The target was a lipoyl-binding domain-containing protein from Chryseobacterium.

Target sequence: MKIEEIRIPSMMGENVKVKKWYVKNNEMVKKNSLLVEIESGDFDMEINSNYSGKLKILLQEDSYGKTNDVLCTITY

Starting nanobody sequence, numbered sequentially along the chain: QVQLQESGGGLVQAGGSLRLSCAASGSTSPILMAGWYRQAPGKQREFVAISYDEKPRYAGSVKGRFTISRDNAKNTVYLQMNSLEPEDTAVYYCNVEIDRRAYWGQGTQVTVSA

Computed backbone of the complex, before any changes:
């Protein structure tokens, strides 16, 4: 069993909003599945999974995080 | 240790073009995310462009004039700057993420004369 963390990229700063999850907690996702859209002050970006497995959401829609906070995990 | 080498800056007349380069060395890991920021005298550093998974984003003031690109085989990021204006005068910094760590270049001066 392996757990991979997907984090807010280090370049996003200290006030990053989770705009929308495109998948649900505990959903099985595939490599390259679109997971989440996040937003900083000047731009937004979409994050895809690099793994197939069971998704656990750690940072909820409409909440705020900062650089390197864990958005979700993928267990496989 | 990762090191960034910026190049391509200089003096150019309004309407001209420059291409900035930022080469990462000291790591075998690929660049995950890359961007360019700039700081004009007396102003705060501002976002210019960012590239993640081939989906670039640009500041409104440079949209249509600047293009970010990269060569993953060379771990190098580029900023093509066209139709330059005096207001583009600034020190330009590249910023890259490698292995979940952010690295900043030392900056390269771009000066656009009227």
């Amino acid at each position: 069993m392996k757990i991979e963390e997907i984090r807010i990229p280090s370049m996003m700063g200290e006030n990053v909003k989770v705009k929308k999850w495109y998948v649900k907690n505990n959903e099985m996702v595939k490599k390259n599945s679109l997971l989440v859209e996040i937003e900083s002050g000047d731009f937004d970006m979409e994050i895809n999974s690099n793994y197939s497995g069971k998704l656990k959401i750690l940072l909820q829609e409409d909440s705020y995080g900062k650089t390197n906070d864990v958005l979700c995990t993928i267990t496989y | 240790q990762v090191q960034l080498q910026e190049s391509g800056g200089g003096l150019v007349q309004a309407g001209g073009s420059l291409r900035l380069s930022c080469a990462a060395s000291g790591s075998t890991s690929p660049i995950l995310m890359a961007g360019w920021y700039r700081q004009a005298p007396g102003k705060q550093r501002e976002f210019v462009a960012i590239s993640y998974d081939e989906k670039p984003r640009y500041a409104g003031s440079v949209k249509g004039r600047f293009t970010i690109s990269r060569d993953n085989a060379k771990n190098t990021v580029y900023l093509q700057m066209n139709s330059l204006e005096p207001e583009d005068t600034a020190v330009y910094y590249c910023n890259v993420e490698i292995d979940r760590r952010a690295y900043w270049g030392q900056g390269t001066q771009v000066t656009v004369s009227a």

All structures and binding effects described here came from computation, and none was measured.

The first trial made Glu97Leu + Arg100Gln in the nanobody's CDR3, and the pair was predicted to bind worse. Neither the starting design nor the variant could be placed reliably on the target, so contacts offered no explanation. The starting sequence remained the working design.

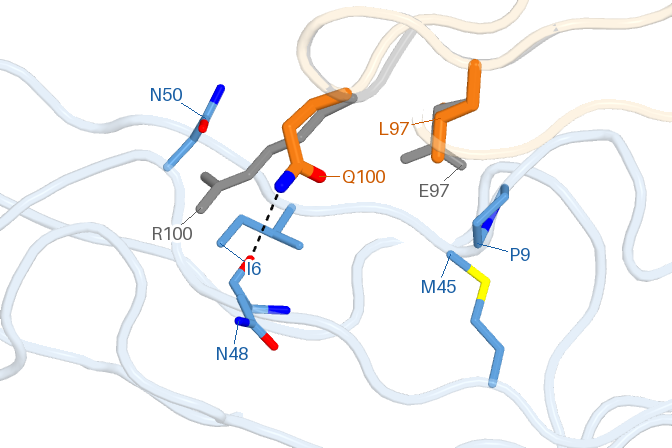
Glu97Leu + Arg100Gln near target Ile6, Pro9, Met45, Asn48 and Asn50, with the old binder overlaid on the new pose, old side chains in gray, new ones in orange and target residues in blue. Only one of the repeated predictions is pictured each time, with dashes for its possible hydrogen bonds; the description keeps to bonds found in a majority of the models.

Tyr52Trp + Arg100Phe, in CDR2 and CDR3, was disfavored by the calculation. With these large aromatic side chains the binding mode was still uncertain, leaving the cause unknown, and both were dropped.

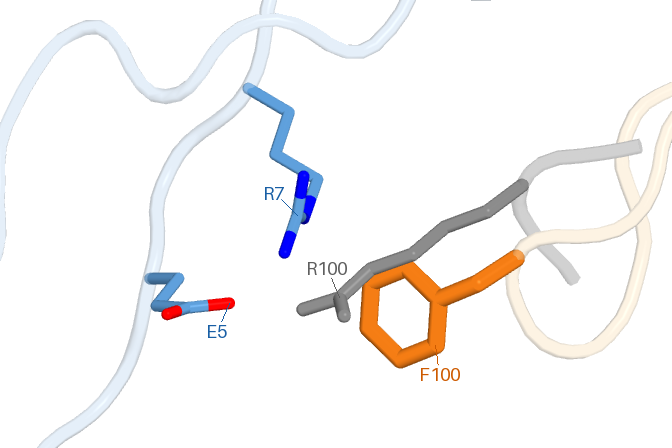
Arg100Phe beside target Glu5 and Arg7.

With Glu97Asp alone, the modelled interaction got stronger. A well-defined complex appeared, in which Asp97 hydrogen-bonded to the side chain and backbone of target Ser10 and lay against Ser10 and Met11. Aspartate keeps glutamate's charge on a side chain one carbon shorter, which probably held the carboxylate at a suitable distance from this loop. The variant became the working design.

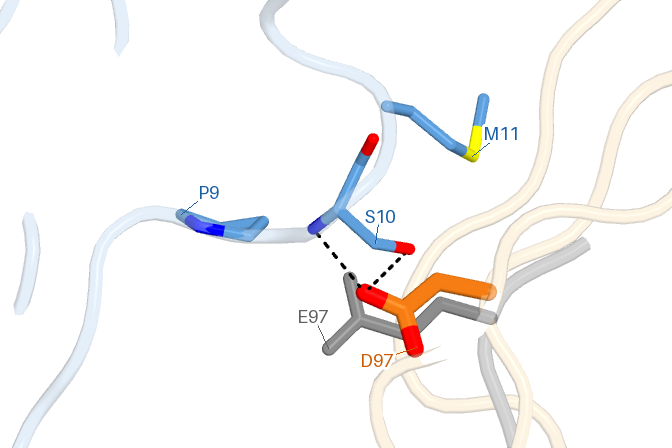
Glu97Asp with target Pro9, Ser10 and Met11.

Met33Ala + Asp53Arg was predicted to bind better. In CDR1, Ala33 kept methionine's contact with target Pro9 and Met11 but no longer reached Phe43 or Met45. In CDR2, where Asp53 had found no lasting partner, Arg53 formed a salt bridge with target Glu4, rested on Ile6 and hydrogen-bonded to the Asn48 backbone. Elsewhere, nanobody Tyr37 and Lys55 gained hydrogen bonds to target Asp42 and Asn48, respectively, and Tyr52 met target Ile47. A long, positive side chain plausibly suited this acidic spot, though the pair shared the credit. Both were carried forward.

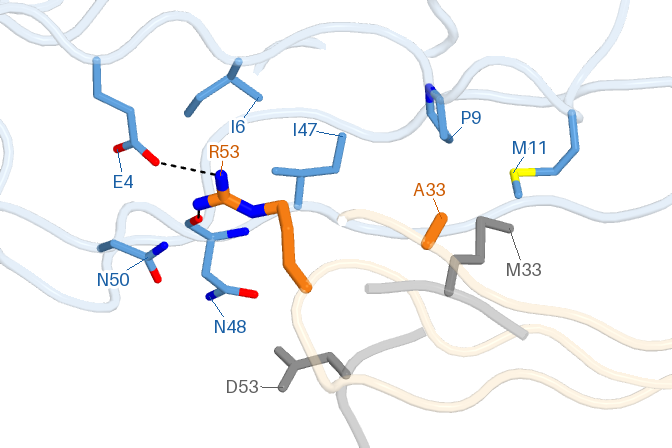
Met33Ala + Asp53Arg among target Glu4, Ile6, Pro9, Met11, Ile47, Asn48 and Asn50.

The calculation strongly disfavored Arg100Asp + Ala102Thr in CDR3. Arg100 had paired with target Glu5, lain against Arg7 despite their like charges, and hydrogen-bonded through its backbone to Asn68. Ala102 had made a backbone hydrogen bond to target Ser10. The variant had no dependable placement and was discarded. Repulsion between Asp100 and target Glu5 was one possible cause, and threonine's added bulk another.

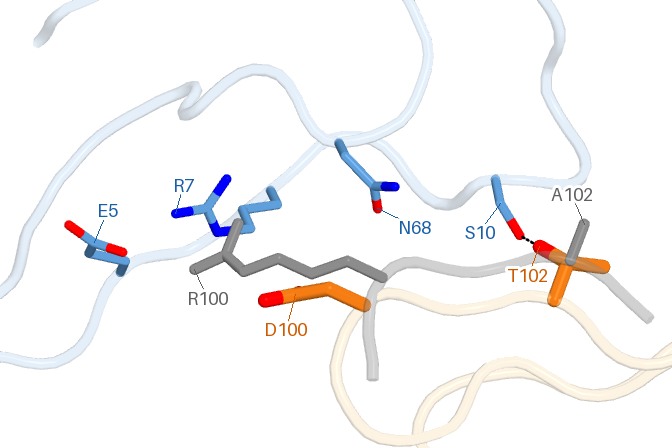
Arg100Asp + Ala102Thr with target Glu5, Arg7, Ser10 and Asn68.

Tyr52Gly + Arg53Leu made the modelled interaction much weaker. Tyr52 had hydrogen-bonded to the backbone of target Arg7 while its ring lay against Pro9, Met45 and Ile47. Glycine could supply none of this, and leucine could not replace Arg53's salt bridge. Together these losses probably explained why the complex became uncertain.

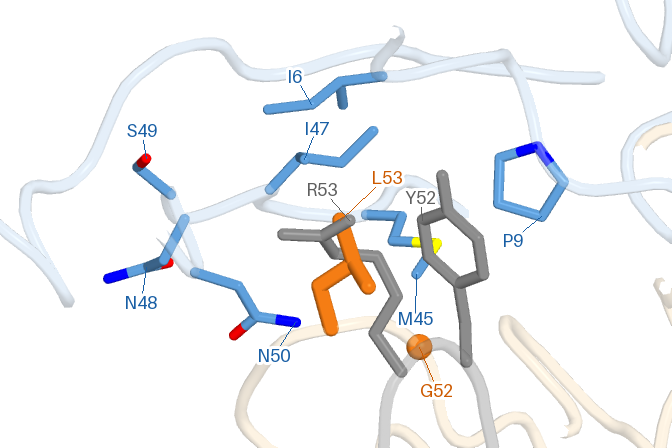
Tyr52Gly + Arg53Leu facing target Ile6, Pro9, Met45 and Ile47 through Asn50.

Tyr52Ile + Asn95Ile was predicted to bind far worse. Isoleucine was hydrophobic but lacked Tyr52's flat ring and hydroxyl, and in CDR3 it replaced a small polar residue that had touched target Met11. No reliable arrangement emerged, and either substitution could have been responsible.

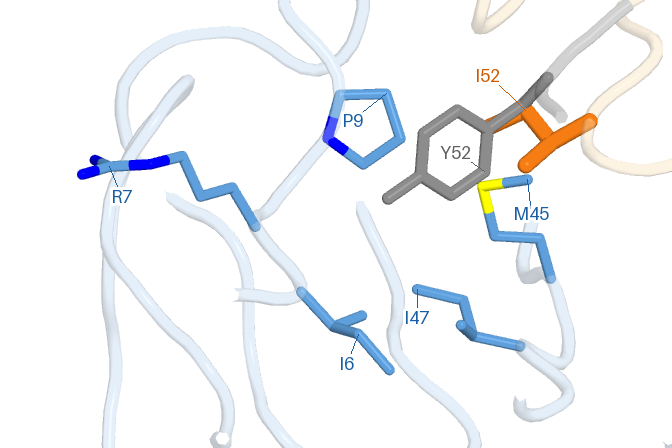
Tyr52Ile beside target Ile6, Arg7, Pro9, Met45 and Ile47.

Next came Asp97Leu + Arg101Thr in CDR3, which the calculation heavily disfavored. In the working design, Asp97 had a salt bridge to target Arg7 as well as its hydrogen bonds to Ser10, whereas Arg101 only grazed Ser10. The variant's position on the target was unresolved. Loss of the carboxylate seemed the likelier cause, although it was not tested alone.

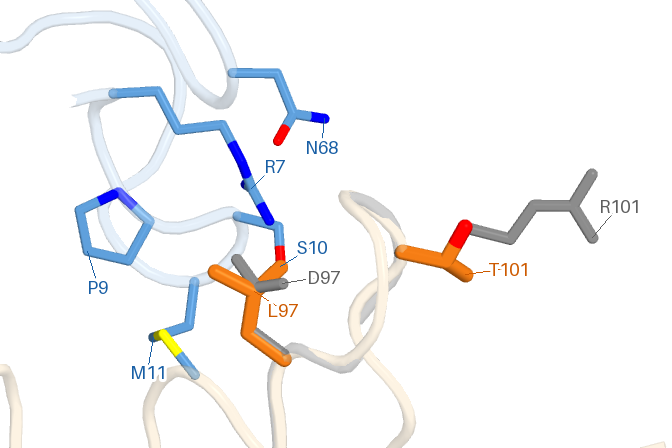
Asp97Leu + Arg101Thr overlaid on the earlier pose, with target Arg7, Pro9, Ser10, Met11 and Asn68.

For Tyr52Phe + Asp97Ala, predicted binding was much worse. Phenylalanine preserved the ring but lacked the hydroxyl for bonding to the target's Arg7 backbone, and alanine removed the carboxylate that had held target Ser10. The complex could no longer be modelled with confidence, suggesting that at least one of these polar groups mattered. The working design was unchanged.

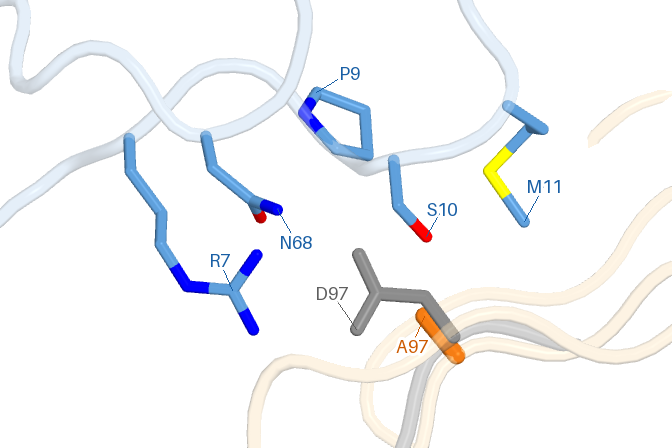
Asp97Ala overlaid on the earlier pose, with target Arg7, Pro9, Ser10, Met11 and Asn68.

The modelled interaction weakened sharply with Leu32His + Arg53Ala. Leu32, in CDR1, had rested against target Arg7, and histidine made that position more polar. Alanine was too short to reach target Glu4 and had no charge to offer it. With no trustworthy structure for the variant, the two effects could not be separated.

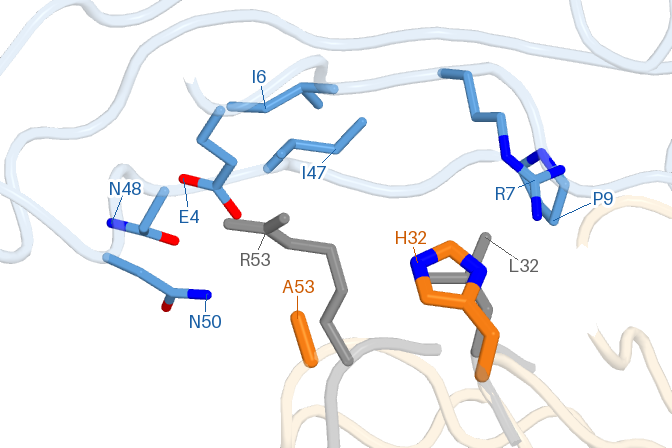
Leu32His + Arg53Ala overlaid on the earlier pose, with target Glu4, Ile6, Arg7, Pro9, Ile47, Asn48 and Asn50.

Arg53Gly, made on its own, was predicted to bind worse. Glycine kept none of arginine's contacts with target Glu4, Ile6 and Asn48, and the hydrogen bonds from nanobody Tyr37 and Lys55 also disappeared. This isolated a contribution from Arg53, which seemed to steady the interface beyond its own partners. Arginine was retained.

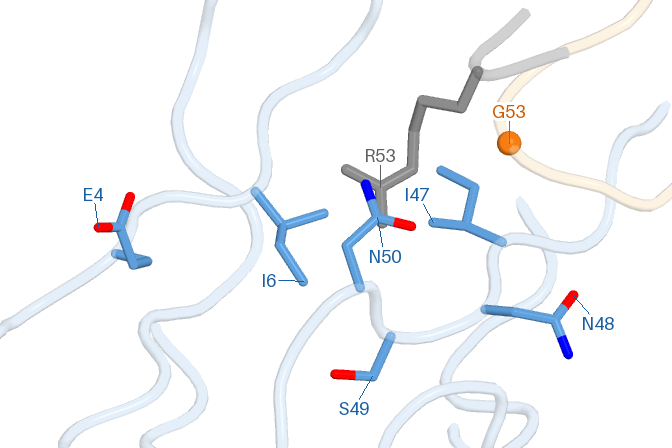
Arg53Gly with target Glu4, Ile6 and Ile47 through Asn50.

Lys55Arg + Arg57His, both in CDR2, was strongly favored by the calculation. Lys55 had hydrogen-bonded only to target Asn48. Arg55 lay against that residue and bonded to target Asn32, Asn50 and the Ser49 backbone. His57 gave up arginine's salt bridge and backbone hydrogen bond to target Asp44 and settled against Met45, while nanobody Tyr37 lost its bond to Asp42. Arginine's broad guanidinium group can serve several acceptors at once, which may have helped, as may the ring at position 57. Both entered the working design.

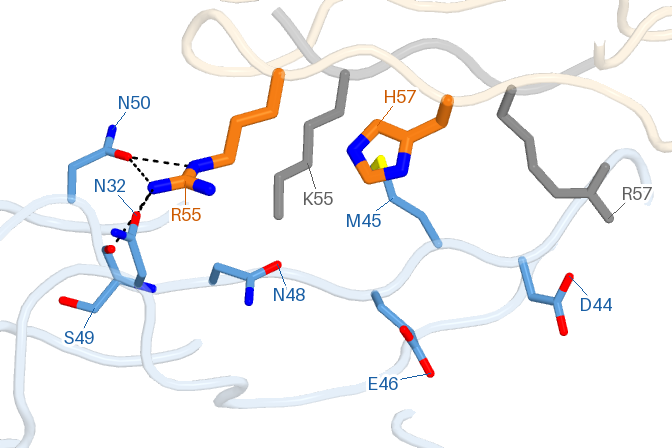
Lys55Arg + Arg57His with target Asn32, Asp44, Met45, Glu46, Asn48, Ser49 and Asn50.

Ile98Val left predicted binding about the same. Neither side chain at this CDR3 position made persistent contact with the target, so removing one carbon presumably mattered little. Ile98 stayed.

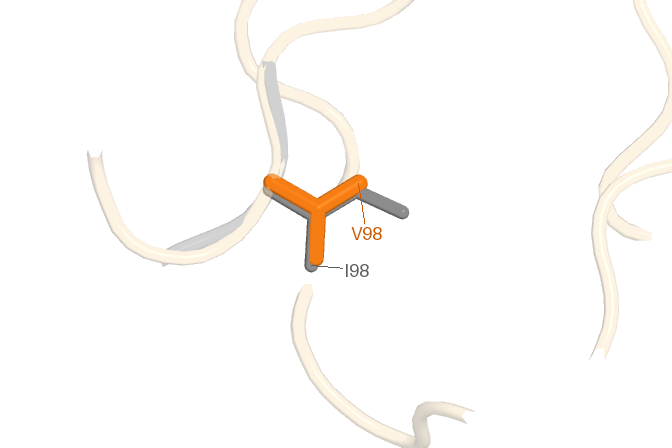
Ile98Val, with no target residue close enough to be drawn.

The calculation was essentially indifferent to Ala34Leu + Asn95Thr. In CDR1, Leu34 lost alanine's marginal contact with target Met11, while Thr95 touched Met11 as asparagine had. Nanobody Tyr37 gained a hydrogen bond to the Met11 backbone, but Asp97 no longer nestled against target Ser10. These shifts may have offset one another, and the pair was not adopted.

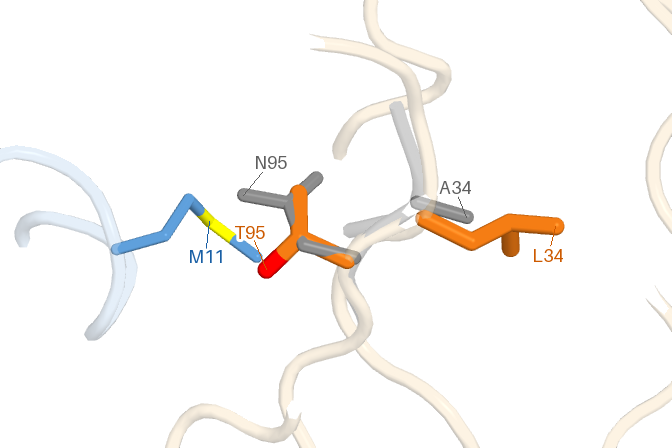
Ala34Leu + Asn95Thr around target Met11.

Arg53Tyr was predicted to bind much worse. Tyrosine still touched target Ile6 and added Ile47 and Asn50, but a neutral hydrogen bond replaced the salt bridge to Glu4, and the bond to the Asn48 backbone was gone. Nanobody Arg55 lost target Asn32 and paired with Glu46, and Asp97 sat less closely against target Ser10. The extra packing apparently could not make up for the missing charge and the rearrangement, so Arg53 stayed.

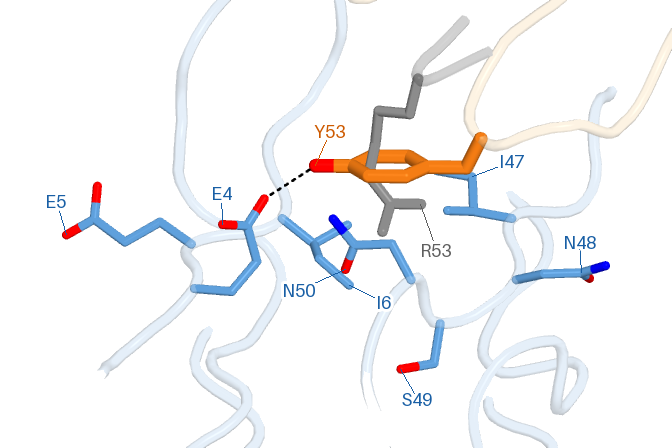
Arg53Tyr with target Glu4, Glu5, Ile6 and Ile47 through Asn50.

His57Tyr + Ala102Ser strengthened the modelled interaction. Tyr57 kept the contact with target Met45 and added a hydrogen bond to the Glu46 backbone. Ser102 hydrogen-bonded to target Ser10, replacing alanine's backbone bond and packing there. Framework Tyr37 gained hydrogen bonds to target Asp42 and the Met11 backbone, although nanobody Leu32, Ala33 and Ile50 each lost some packing. The added polar contacts may have outweighed those losses, but neither substitution could be credited alone. Both joined the working design.

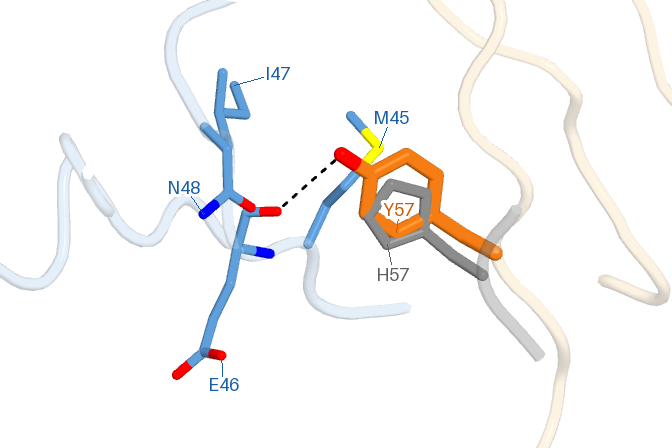
His57Tyr beside target Met45, Glu46, Ile47 and Asn48.

Ala34Gly + Tyr52Leu was strongly disfavored in the calculation. Gly34 gave up only a slight touch on target Met11. Leu52 still met target Pro9 and Ile47 but lost Met45 and the hydrogen bond to the Arg7 backbone. Nearby, nanobody Arg53 lost its hold on target Ile6 and Asn48, and Arg55 its bond to Ser49. This suggested that Tyr52 helped position CDR2, though glycine's flexibility could also have contributed.

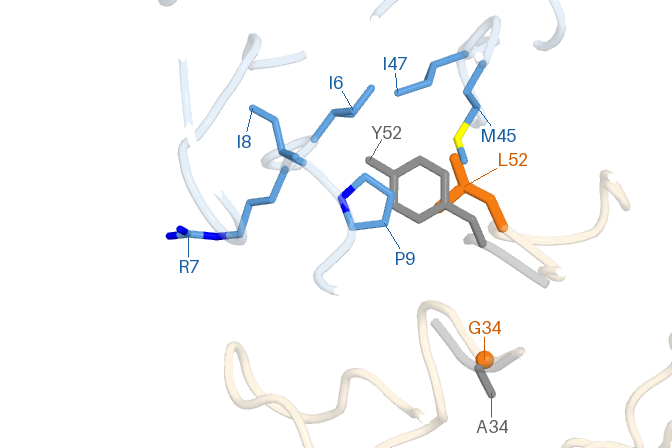
Ala34Gly + Tyr52Leu with target Ile6 through Pro9, Met45 and Ile47.

With Tyr57Trp + Asp97Glu, the modelled interaction became far weaker. Trp57 reproduced tyrosine's contacts, and Glu97 kept the hydrogen bonds to target Ser10 but lost the close packing. Nanobody Ile50 gained target Phe43 and Met45, while Tyr52 lost target Ile47 and Arg100 lost its salt bridge to Glu5. The earlier predicted preference for aspartate pointed toward the longer Glu97, but the contacts only partly explained so large a change.

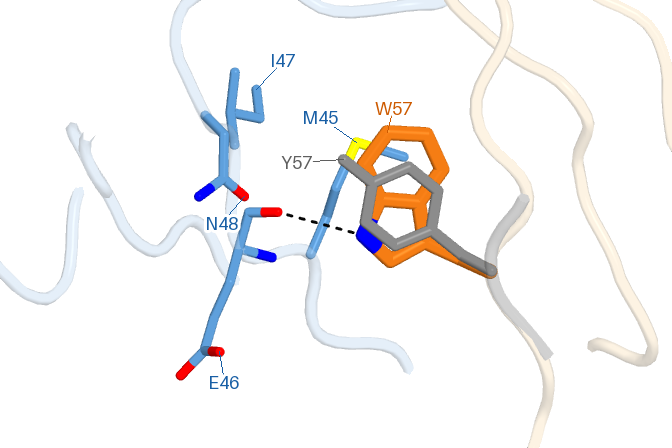
Tyr57Trp beside target Met45, Glu46, Ile47 and Asn48.

Asn95Tyr was predicted to bind far worse. In the working design, Asn95 hydrogen-bonded to target Ser10 and touched Met11, and tyrosine kept only the latter contact. Nanobody Tyr37 lost its bond to the Met11 backbone, and nanobody Phe47 and Ile50 lost packing against target Met11 and Pro9, respectively. Since the smaller threonine had been tolerated alongside Ala34Leu, the ring probably crowded this loop. Asn95 was kept.

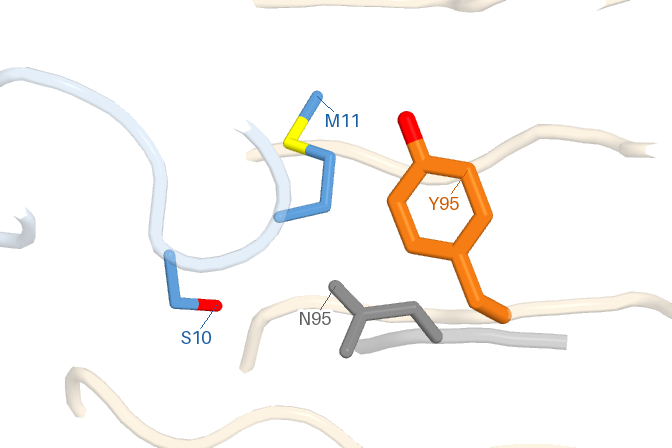
Asn95Tyr next to target Ser10 and Met11.

The best design overall carried Met33Ala + Asp53Arg + Lys55Arg + Arg57Tyr + Glu97Asp + Ala102Ser. It had a confidently modelled interface and was predicted to bind far better than the start.

Final sequence: QVQLQESGGGLVQAGGSLRLSCAASGSTSPILAAGWYRQAPGKQREFVAISYRERPYYAGSVKGRFTISRDNAKNTVYLQMNSLEPEDTAVYYCNVDIDRRSYWGQGTQVTVSA

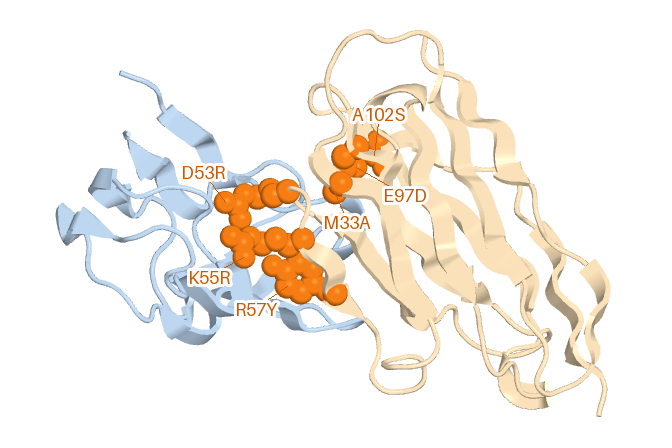
The whole final complex, with the target in pale blue, the nanobody in pale orange and side chains that differ from the start as orange spheres.

Around the target's Pro9, Ser10 and Met11, the predictions favored compact polar side chains in CDR3. Asp97, Asn95 and Ser102 all hydrogen-bonded to Ser10, while nanobody Tyr37, Phe47 and Ile50 enclosed Met11. Along the target's strands they favored tyrosines in CDR2, with Tyr52 and Tyr57 each laying a ring on Met45 and bonding to exposed backbone. At acidic and polar sites they favored arginine, with Arg53 reaching target Glu4 and Arg55 reaching Asn32, Ser49 and Asn50. Nanobody Arg100 and framework Arg45 added salt bridges to target Glu5 and Asp42, respectively.

The predictions argued against removing the charge at nanobody position 53, placing a large ring at 95, or lengthening Asp97. Every variant that replaced Tyr52 or Arg100, or made position 97 nonpolar, was also disfavored, although each carried a second substitution. Overall, they favored a binder that covered this target's hydrophobic residues while keeping well-sized hydrogen-bonding and charged groups beside them.